A tryptophan on one helix of the target, a DUF2489 domain-containing protein from Burkholderiales, marked the binding site, along with nearby hydrophobic residues and an acidic stretch running into a loop. The binder was an antibody Fv. All structures and effects on binding here were computed estimates, presumably reasonable but not measured.

Target: MKKHTTHWEYVRSVRQQVVSTAQAMLDGRLSFLIGSRQLAGLRHETDITDDDADFLIFVAIDSETDAFPLGSVREHWDQRALAKLEPKIKEAEFWASTVGADACRSLIARFAE

Starting design: VH: QVQLVQSGAEVKKPGSSVKVSCKASGGISIFVRISWVRQAPGQGLEWMGWIILRLNIKNYAQKFQGRVIITADESSNTAYMELNSLKSEDTAVYYCAKGPAPFLRRRSSGSDEPEEIWGQGTMVTVSS VL: DIVLTQTPLSLPVSLGDQASISCRSSQSLLYSDGNNNLHWYLQKPGQSPKLLIYKASNRASGVPDRFSGSGSGTDFTLKISRVEAEDLGVYFCSQDLWFSLYTFGAGTKLELK

This is the structural model for those sequences.
Amino acid sequence: MKKHTTHWEYVRSVRQQVVSTAQAMLDGRLSFLIGSRQLAGLRHETDITDDDADFLIFVAIDSETDAFPLGSVREHWDQRALAKLEPKIKEAEFWASTVGADACRSLIARFAE
Amino acid sequence: QVQLVQSGAEVKKPGSSVKVSCKASGGISIFVRISWVRQAPGQGLEWMGWIILRLNIKNYAQKFQGRVIITADESSNTAYMELNSLKSEDTAVYYCAKGPAPFLRRRSSGSDEPEEIWGQGTMVTVSS
Amino acid sequence: DIVLTQTPLSLPVSLGDQASISCRSSQSLLYSDGNNNLHWYLQKPGQSPKLLIYKASNRASGVPDRFSGSGSGTDFTLKISRVEAEDLGVYFCSQDLWFSLYTFGAGTKLELK
């Protein structure tokens, strides 16, 4: 049985998903708000400690910004209300990129091997 | 039980700076948020910014951007708020307050009571 | 910006009266989990603010059941069923839903006639 190989293959695939997500955030192809939410959701699947400082940066970003409607959820919002939020979403996006860029680079370096 | 103990009252001249400390005692989460709020005499509360200890993540209210510096010494569980270029309208009581850890602030169970503790306040008087 | 408008700004009462304090938000404070991110504080003279009600309607530990909070979205109410001397002071509503826009109402002073 190759149970350990299957587990490590899964962990490796999640770590590569972390790398691709973080790179997309740095390249401007993925929102730092959306990307932080995705990275926060993946942290327990990477065979790493629960209090890893790089991942907790994205947990913090997600916690501070999770009220904003992002992606397909925006379709369910009143468009006038959404328009009033857009300047604040852009401000949060800039803040998130400032706070999270080094953690993105760190995760890429740590998991790219 | 966690307590927040702030540094003592200060009298400052216009144009100078003040640095207020806020020491968390007791067992605290390593990812606690410390917020800074001020209250001018006879006035309401005004949020200044916050820091998440250990992560050194900061956010400032727009009004104070460029004048306030919030820092932390993780080893002593102490947050600091420095306000520069003081004016008479900066005369206020300055509070620190501990809020929930980042992943618990809003996304936990809706009925869970937030862990919230306020320091005793630090009076800063700006006068010539 | 998110404005919290409290009414009245001053509320003279006799002991034993019912008191009702309103807080209106310029934007909805309802989060997707069904909770309203509006909180009520009491500040007695010479003291730090103390949390009374969190997420619109939940009493903090040690708060007497004569205090109740209600409302959703933009309109919120704090009620005191029978005012006691220890209830005198300034009541603030606050919101922490929106990134970098944590705000307080101007306060309602509950005082004896």
């Amino acid at each position: 049985m190759k149970k350990h190989t299957t587990h490590w293959e899964y962990v490796r695939s999640v770590r590569q998903q972390v790398v691709s997500t973080a790179q997309a955030m740095l390249d401007g192809r993925l929102s730092f708000l959306i990307g932080s939410r995705q990275l926060a959701g993946l942290r327990h699947e990477t065979d790493i400690t629960d209090d890893d400082a790089d991942f907790l940066i994205f947990v913090a970003i997600d916690s501070e910004t999770d009220a904003f409607p992002l992606g397909s959820v925006r379709e369910h919002w009143d468009q006038r209300a959404l328009a009033k939020l857009e300047p604040k979403i852009k401000e949060a996006e800039f803040w998130a990129s400032t706070v999270g860029a080094d953690a993105c680079r760190s995760l890429i370096a740590r998991f790219a091997e | 039980q966690v307590q927040l103990v702030q540094s003592g009252a200060e009298v400052k001249k216009p144009g100078s700076s003040v640095k207020v400390s806020c020491k968390a005692s007791g067992g605290i989460s390593i990812f606690v948020r410390i917020s800074w709020v001020r209250q001018a005499p006879g006035q309401g509360l005004e949020w200044m910014g916050w820091i998440i200890l250990r992560l050194n993540i900061k956010n400032y209210a727009q009004k104070f951007q460029g004048r306030v510096i919030i820092t932390a010494d993780e080893s002593s569980n102490t947050a600091y708020m420095e306000l520069n270029s003081l004016k008479s309208e900066d005369t206020a009581v300055y509070y620190c307050a501990k809020g929930p850890a980042p992943f618990l602030r809003r996304r936990s169970s809706g009925s869970d009571e937030p862990e919230e503790i306020w320091g005793q306040g630090t009076m800063v008087t700006v006068s010539s | 910006d998110i404005v919290l408008t409290q009414t009245p700004l001053s509320l003279p009462v006799s002991l034993g009266d019912q008191a009702s304090i309103s807080c209106r938000s310029s934007q909805s404070l309802l989060y997707s989990d069904g909770n309203n991110n509006l909180h009520w504080y009491l500040q007695k003279p010479g003291q730090s603010p103390k949390l009374l009600i969190y997420k619109a309607s939940n009493r903090a530990s040690g708060v007497p059941d004569r205090f109740s909070g209600s409302g959703s979205g933009t309109d919120f109410t704090l009620k005191i069923s029978r005012v006691e001397a220890e209830d005198l002071g300034v009541y603030f509503c606050s919101q922490d839903l929106w990134f970098s826009l944590y705000t307080f109402g101007a306060g309602t002073k509950l005082e004896l006639k």

Binder residues are labelled HC (heavy chain) or LC (light chain), and unlabelled residues belong to the target. Numbering is sequential along each chain.

At the start, HC CDR2 lay against Leu56, Ile57 and Trp95. HC arginines faced Asp62, Glu64 and Asp66, while LC aromatics covered Ala67 and Phe68.

## Variant 1

With HC I57T + HC R106I + LC L101P, predicted affinity decreased sharply from the start. HC Thr57 still touched Trp95 but lost Ile57 and Val99. HC Ile106 rested against Arg43, giving up the arginine's salt bridge to Asp66, and LC Pro101 made no lasting contact. The pose also shifted, making blame hard to assign.

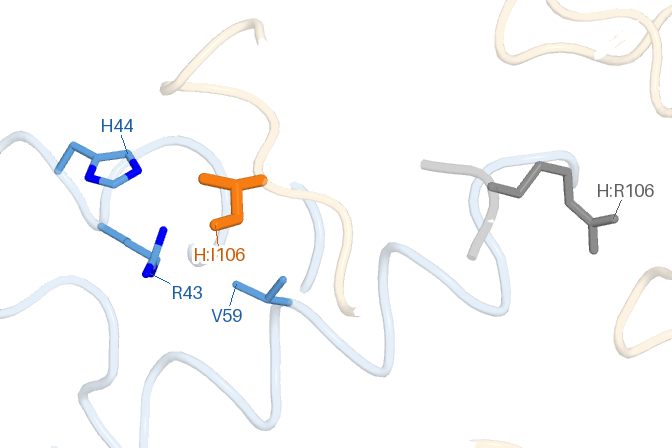
HC R106I near Arg43, His44 and Val59, with the old binder overlaid on the new pose (old side chain gray, new orange, target blue). In every panel, a dashed line is a polar contact in that particular model; the text follows the consensus of the predictions, so the two can differ.

## Variant 2

LC W98Y + LC F99I + LC L101D improved predicted binding and became the running best. LC Tyr98 kept the tryptophan's contacts with Ala67, Phe68 and Leu85, and the smaller LC Ile99 still reached Phe68 and Trp95. Where leucine had only grazed Lys88, LC Asp101 formed a salt bridge, a plausible but unisolated source of the gain.

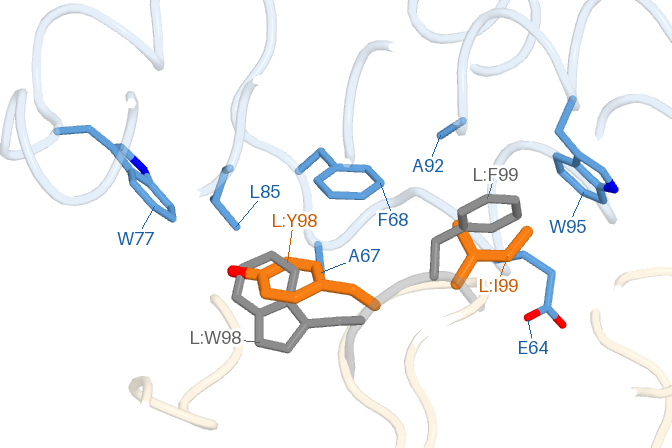
LC W98Y + LC F99I among Ala67, Phe68, Leu85 and Trp95.

## Variant 3

Computed binding went down with HC R33L + HC F103Y + LC D101E. HC Leu33 could not replace the arginine's salt bridge to Glu64, and the ring at HC 103 moved from Leu56 and Val59 to Ser63. LC Glu101 still paired with Lys88, so the HC replacements seemed the likelier cause.

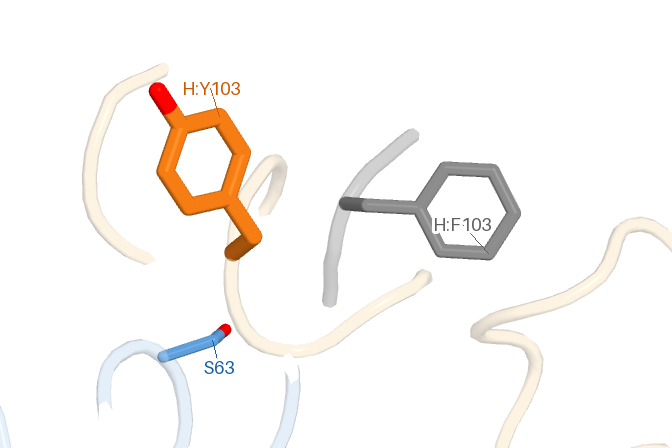
HC F103Y beside Ser63, with the old binder overlaid on the new pose.

## Variant 4

HC R33Y + HC I52T + LC Y31D reduced predicted binding. HC Tyr33 offered Glu64 a hydrogen bond in place of a salt bridge, and HC Thr52 lost a faint contact with Ala60. LC Asp31 gave up the tyrosine's hold on Asp66 and Ala67, perhaps because the acidic loop repelled it.

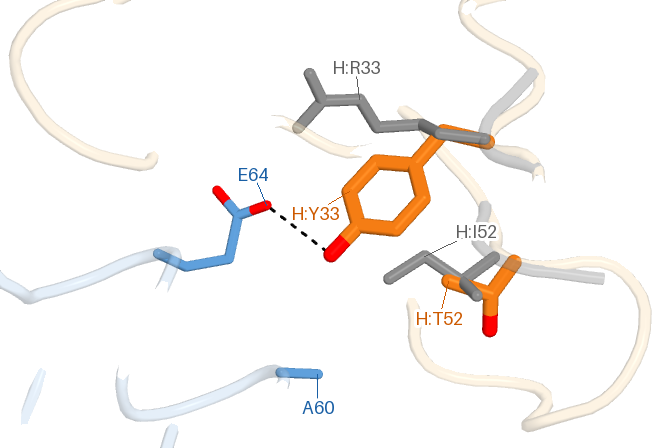
HC R33Y + HC I52T near Ala60 and Glu64.

## Variant 5

Predicted affinity increased with HC P102R + HC R107M, and both were carried forward. Proline had rested on Ser63; HC Arg102 kept that contact and added a salt bridge to Glu64. HC Met107 lay against Asp50, Asp51 and Leu56, whereas the arginine had by then only brushed Ser63. Either the added charge pairing or the added packing could have helped.

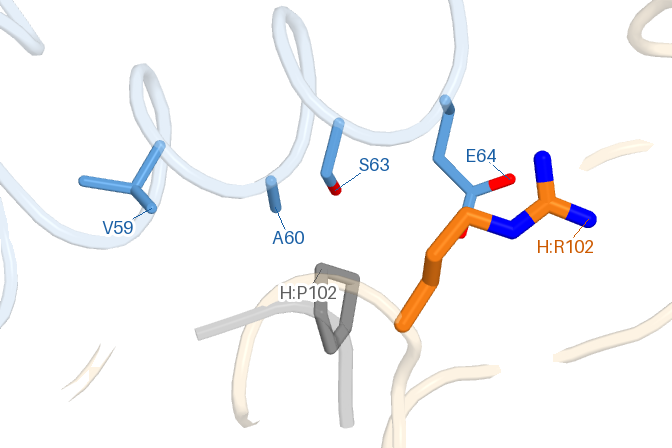
HC P102R beside Val59, Ala60, Ser63 and Glu64.

## Variant 6

HC F31Y + LC L97V left predicted binding essentially unchanged, and the running best stood. Either ring at HC 31 sat against Leu56, while the shorter LC Val97 nearly lost Ala67. Neither the added hydroxyl nor the looser contact appeared to matter much.

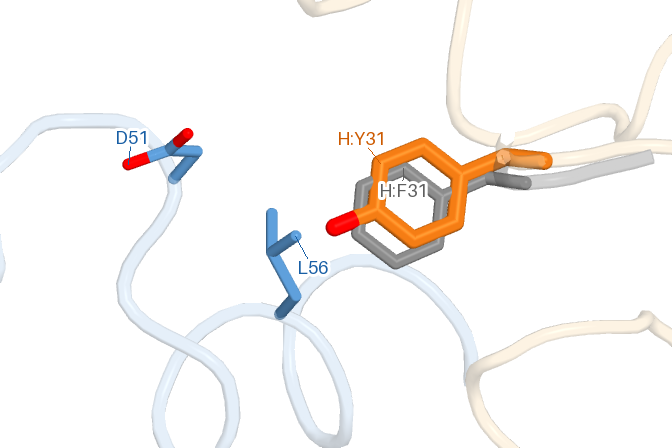
HC F31Y near Asp51 and Leu56.

## Variant 7

For HC R33Y + HC L55F + LC Y102L, computed binding went down. HC Tyr33 again traded the salt bridge to Glu64 for a hydrogen bond, and LC Leu102 lacked the hydroxyl that had bonded to the same glutamate. HC Phe55 kept Leu56 but exchanged Ile57 for Ala53. Poorer pairing around Glu64 was one likely explanation.

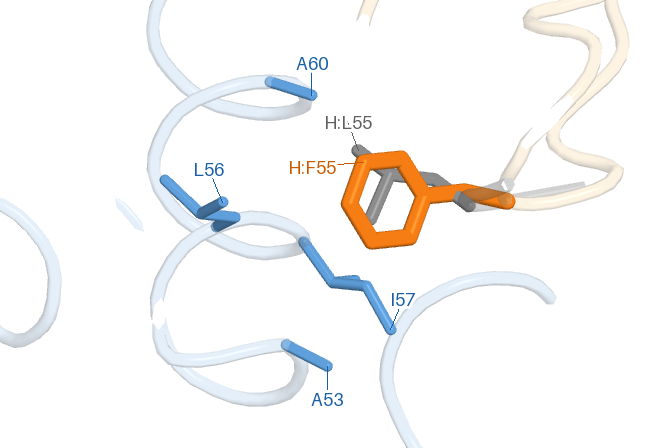
HC L55F among Ala53, Leu56, Ile57 and Ala60.

## Variant 8

Predicted affinity held about level with HC R106K + HC S109M + LC Y98I, which were not kept. HC Lys106 preserved the salt bridges to Asp62 and Asp66, suggesting that either positive side chain could serve. HC Met109 gained a glancing contact with Asp51, and LC Ile98 retained Phe68 while losing Ala67 and Leu85.

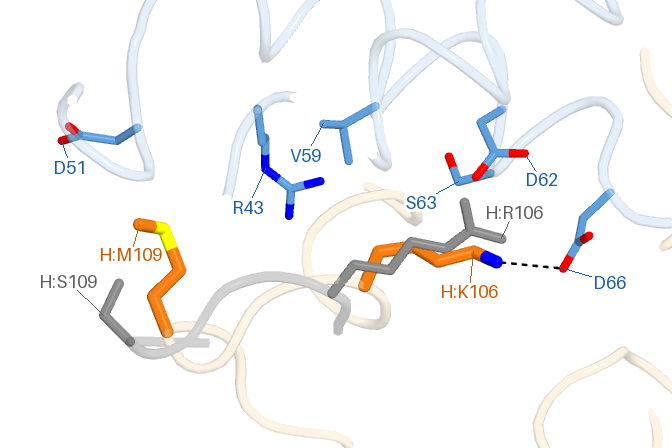
HC R106K + HC S109M with Asp51, Asp62, Ser63 and Asp66.

## Variant 9

HC R33K + HC L53P + LC Y31N increased predicted affinity, giving a new running best. HC Lys33 maintained the salt bridge to Glu64, and HC 53 had no stable target contact before or after. Tyrosine at LC 31 had bonded to the Asp66 backbone; asparagine bonded to that residue's side chain and to the Ala67 backbone, while LC Ser32 took over the Asp66 backbone. This polar network may have suited the loop better.

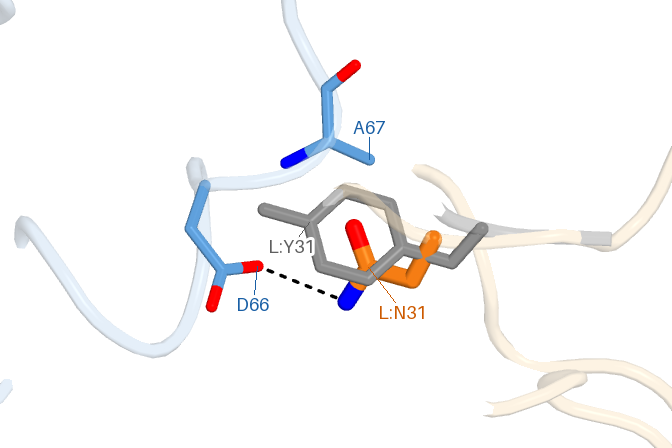
LC Y31N beside Asp66 and Ala67.

## Variant 10

After HC S108R + LC N31Y + LC S32G, computed binding was about the same, so the running best remained. HC Arg108 made a backbone hydrogen bond to Asp50, which serine had scarcely touched. LC Tyr31 still bonded to Asp66, but the bonds from LC 31 and LC 32 to the loop backbone disappeared. Either these changes offset each other, or those bonds mattered little.

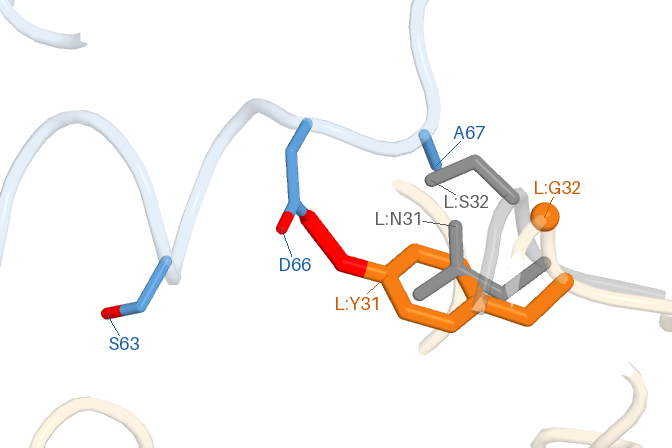
LC N31Y + LC S32G near Ser63, Asp66 and Ala67.

## Variant 11

HC R106D + LC Y98A + LC Y102E greatly reduced predicted binding. Reversing the charge at HC 106 removed the salt bridges to Asp62 and Asp66, and LC Glu102 lost the tyrosine's hydrogen bond to Glu64. LC Ala98 touched Lys88 instead of Ala67, Phe68 and Leu85. Repulsion between acids and lost packing probably both contributed.

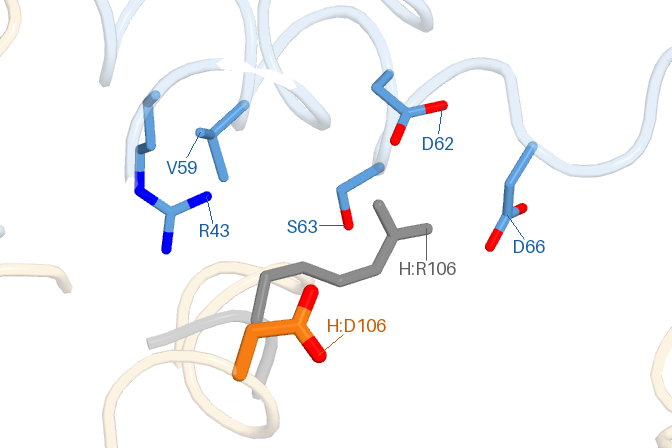
HC R106D with Arg43, Val59, Asp62, Ser63 and Asp66.

## Variant 12

Computed binding went down steeply with HC I57Y + HC R106K + LC S32N. HC Lys106 kept the salt bridges, as in variant 8, and LC Asn32 kept the bond to the Asp66 backbone. HC Tyr57 lost Ile57 but gained Ala60 and Ile61, while HC Ile30 and HC Leu55 came away from Leu56. The bulky ring may have disturbed neighbouring packing, though the contacts alone did not explain so large a drop.

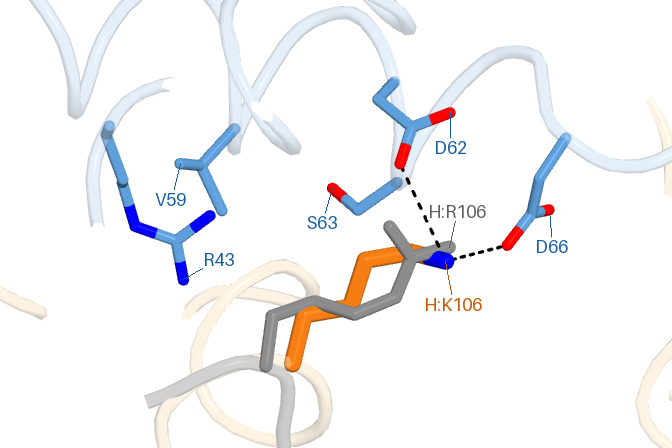
HC R106K with Arg43, Val59, Asp62, Ser63 and Asp66.

## Variant 13

LC I99L + LC D101E made no clear difference to predicted affinity and were not adopted. LC Leu99 stayed on Trp95, exchanging Thr65 and Phe68 for Ala92. LC Glu101 preserved the salt bridge to Lys88, although its longer side chain approached the like-charged Glu91.

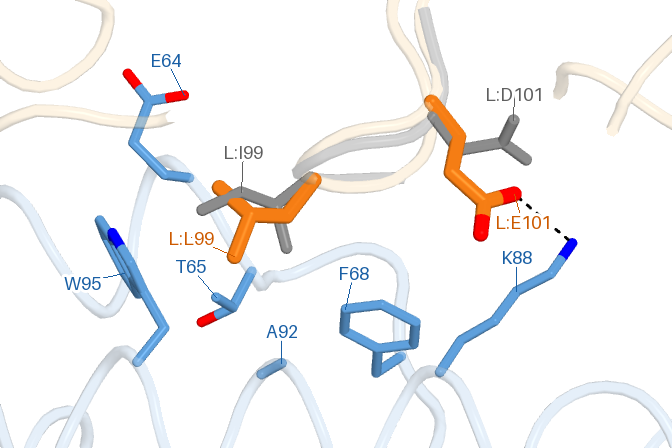
LC I99L + LC D101E among Thr65, Phe68, Lys88, Ala92 and Trp95.

## Variant 14

With HC I57R + LC I99T, predicted binding was much reduced. HC Arg57 left Ile57 and Val99 and paired with Glu64, while HC Lys33 lost its own salt bridge there. LC Thr99 gave up Thr65, Phe68 and Trp95. The new charge pair apparently could not make up for the lost hydrophobic packing.

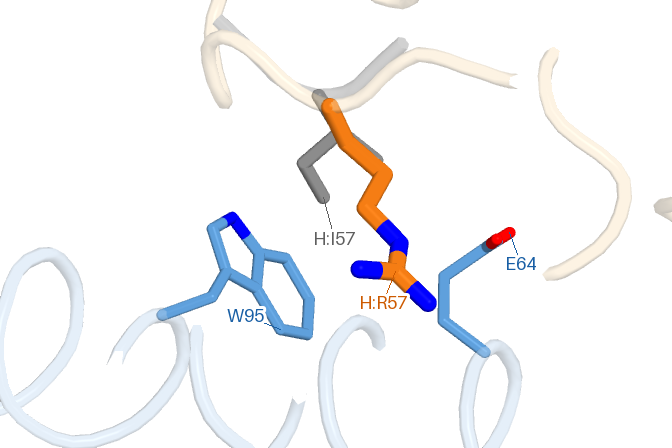
HC I57R near Glu64 and Trp95, with the old binder overlaid on the new pose.

## The final design and its lessons

Variant 9 was the best overall, with predicted binding greatly improved over the start and a confidently modelled interface. It carried HC R33K + HC L53P + HC P102R + HC R107M and LC Y31N + LC W98Y + LC F99I + LC L101D.

Final design: VH: QVQLVQSGAEVKKPGSSVKVSCKASGGISIFVKISWVRQAPGQGLEWMGWIIPRLNIKNYAQKFQGRVIITADESSNTAYMELNSLKSEDTAVYYCAKGPARFLRRMSSGSDEPEEIWGQGTMVTVSS VL: DIVLTQTPLSLPVSLGDQASISCRSSQSLLNSDGNNNLHWYLQKPGQSPKLLIYKASNRASGVPDRFSGSGSGTDFTLKISRVEAEDLGVYFCSQDLYISDYTFGAGTKLELK

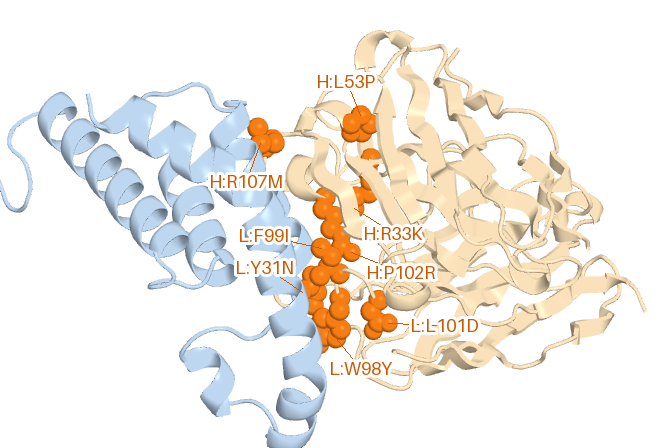
The final complex, with the target pale blue, the binder pale orange and side chains that differ from the start as orange spheres.

Replacements always came in groups, so the preferences of single positions remained inferences. The predictions favored complementary charge: lysine or arginine at HC 33 and arginine at HC 102 for Glu64, a positive side chain at HC 106 for Asp62 and Asp66, and an acid at LC 101 for Lys88. They also favored neutral hydrogen-bond donors, with tyrosine at LC 102 for Glu64 and asparagine or tyrosine at LC 31 for Asp66.

For packing, they favored isoleucine at HC 57 against Ile57, Trp95 and Val99, isoleucine or leucine at LC 99 against Trp95, a sizeable hydrophobic or aromatic side chain at LC 98 against Phe68, and methionine at HC 107 near Leu56. They argued against acids facing the acidic stretch, a neutral residue at HC 33, and polar, charged or bulky replacements for HC Ile57.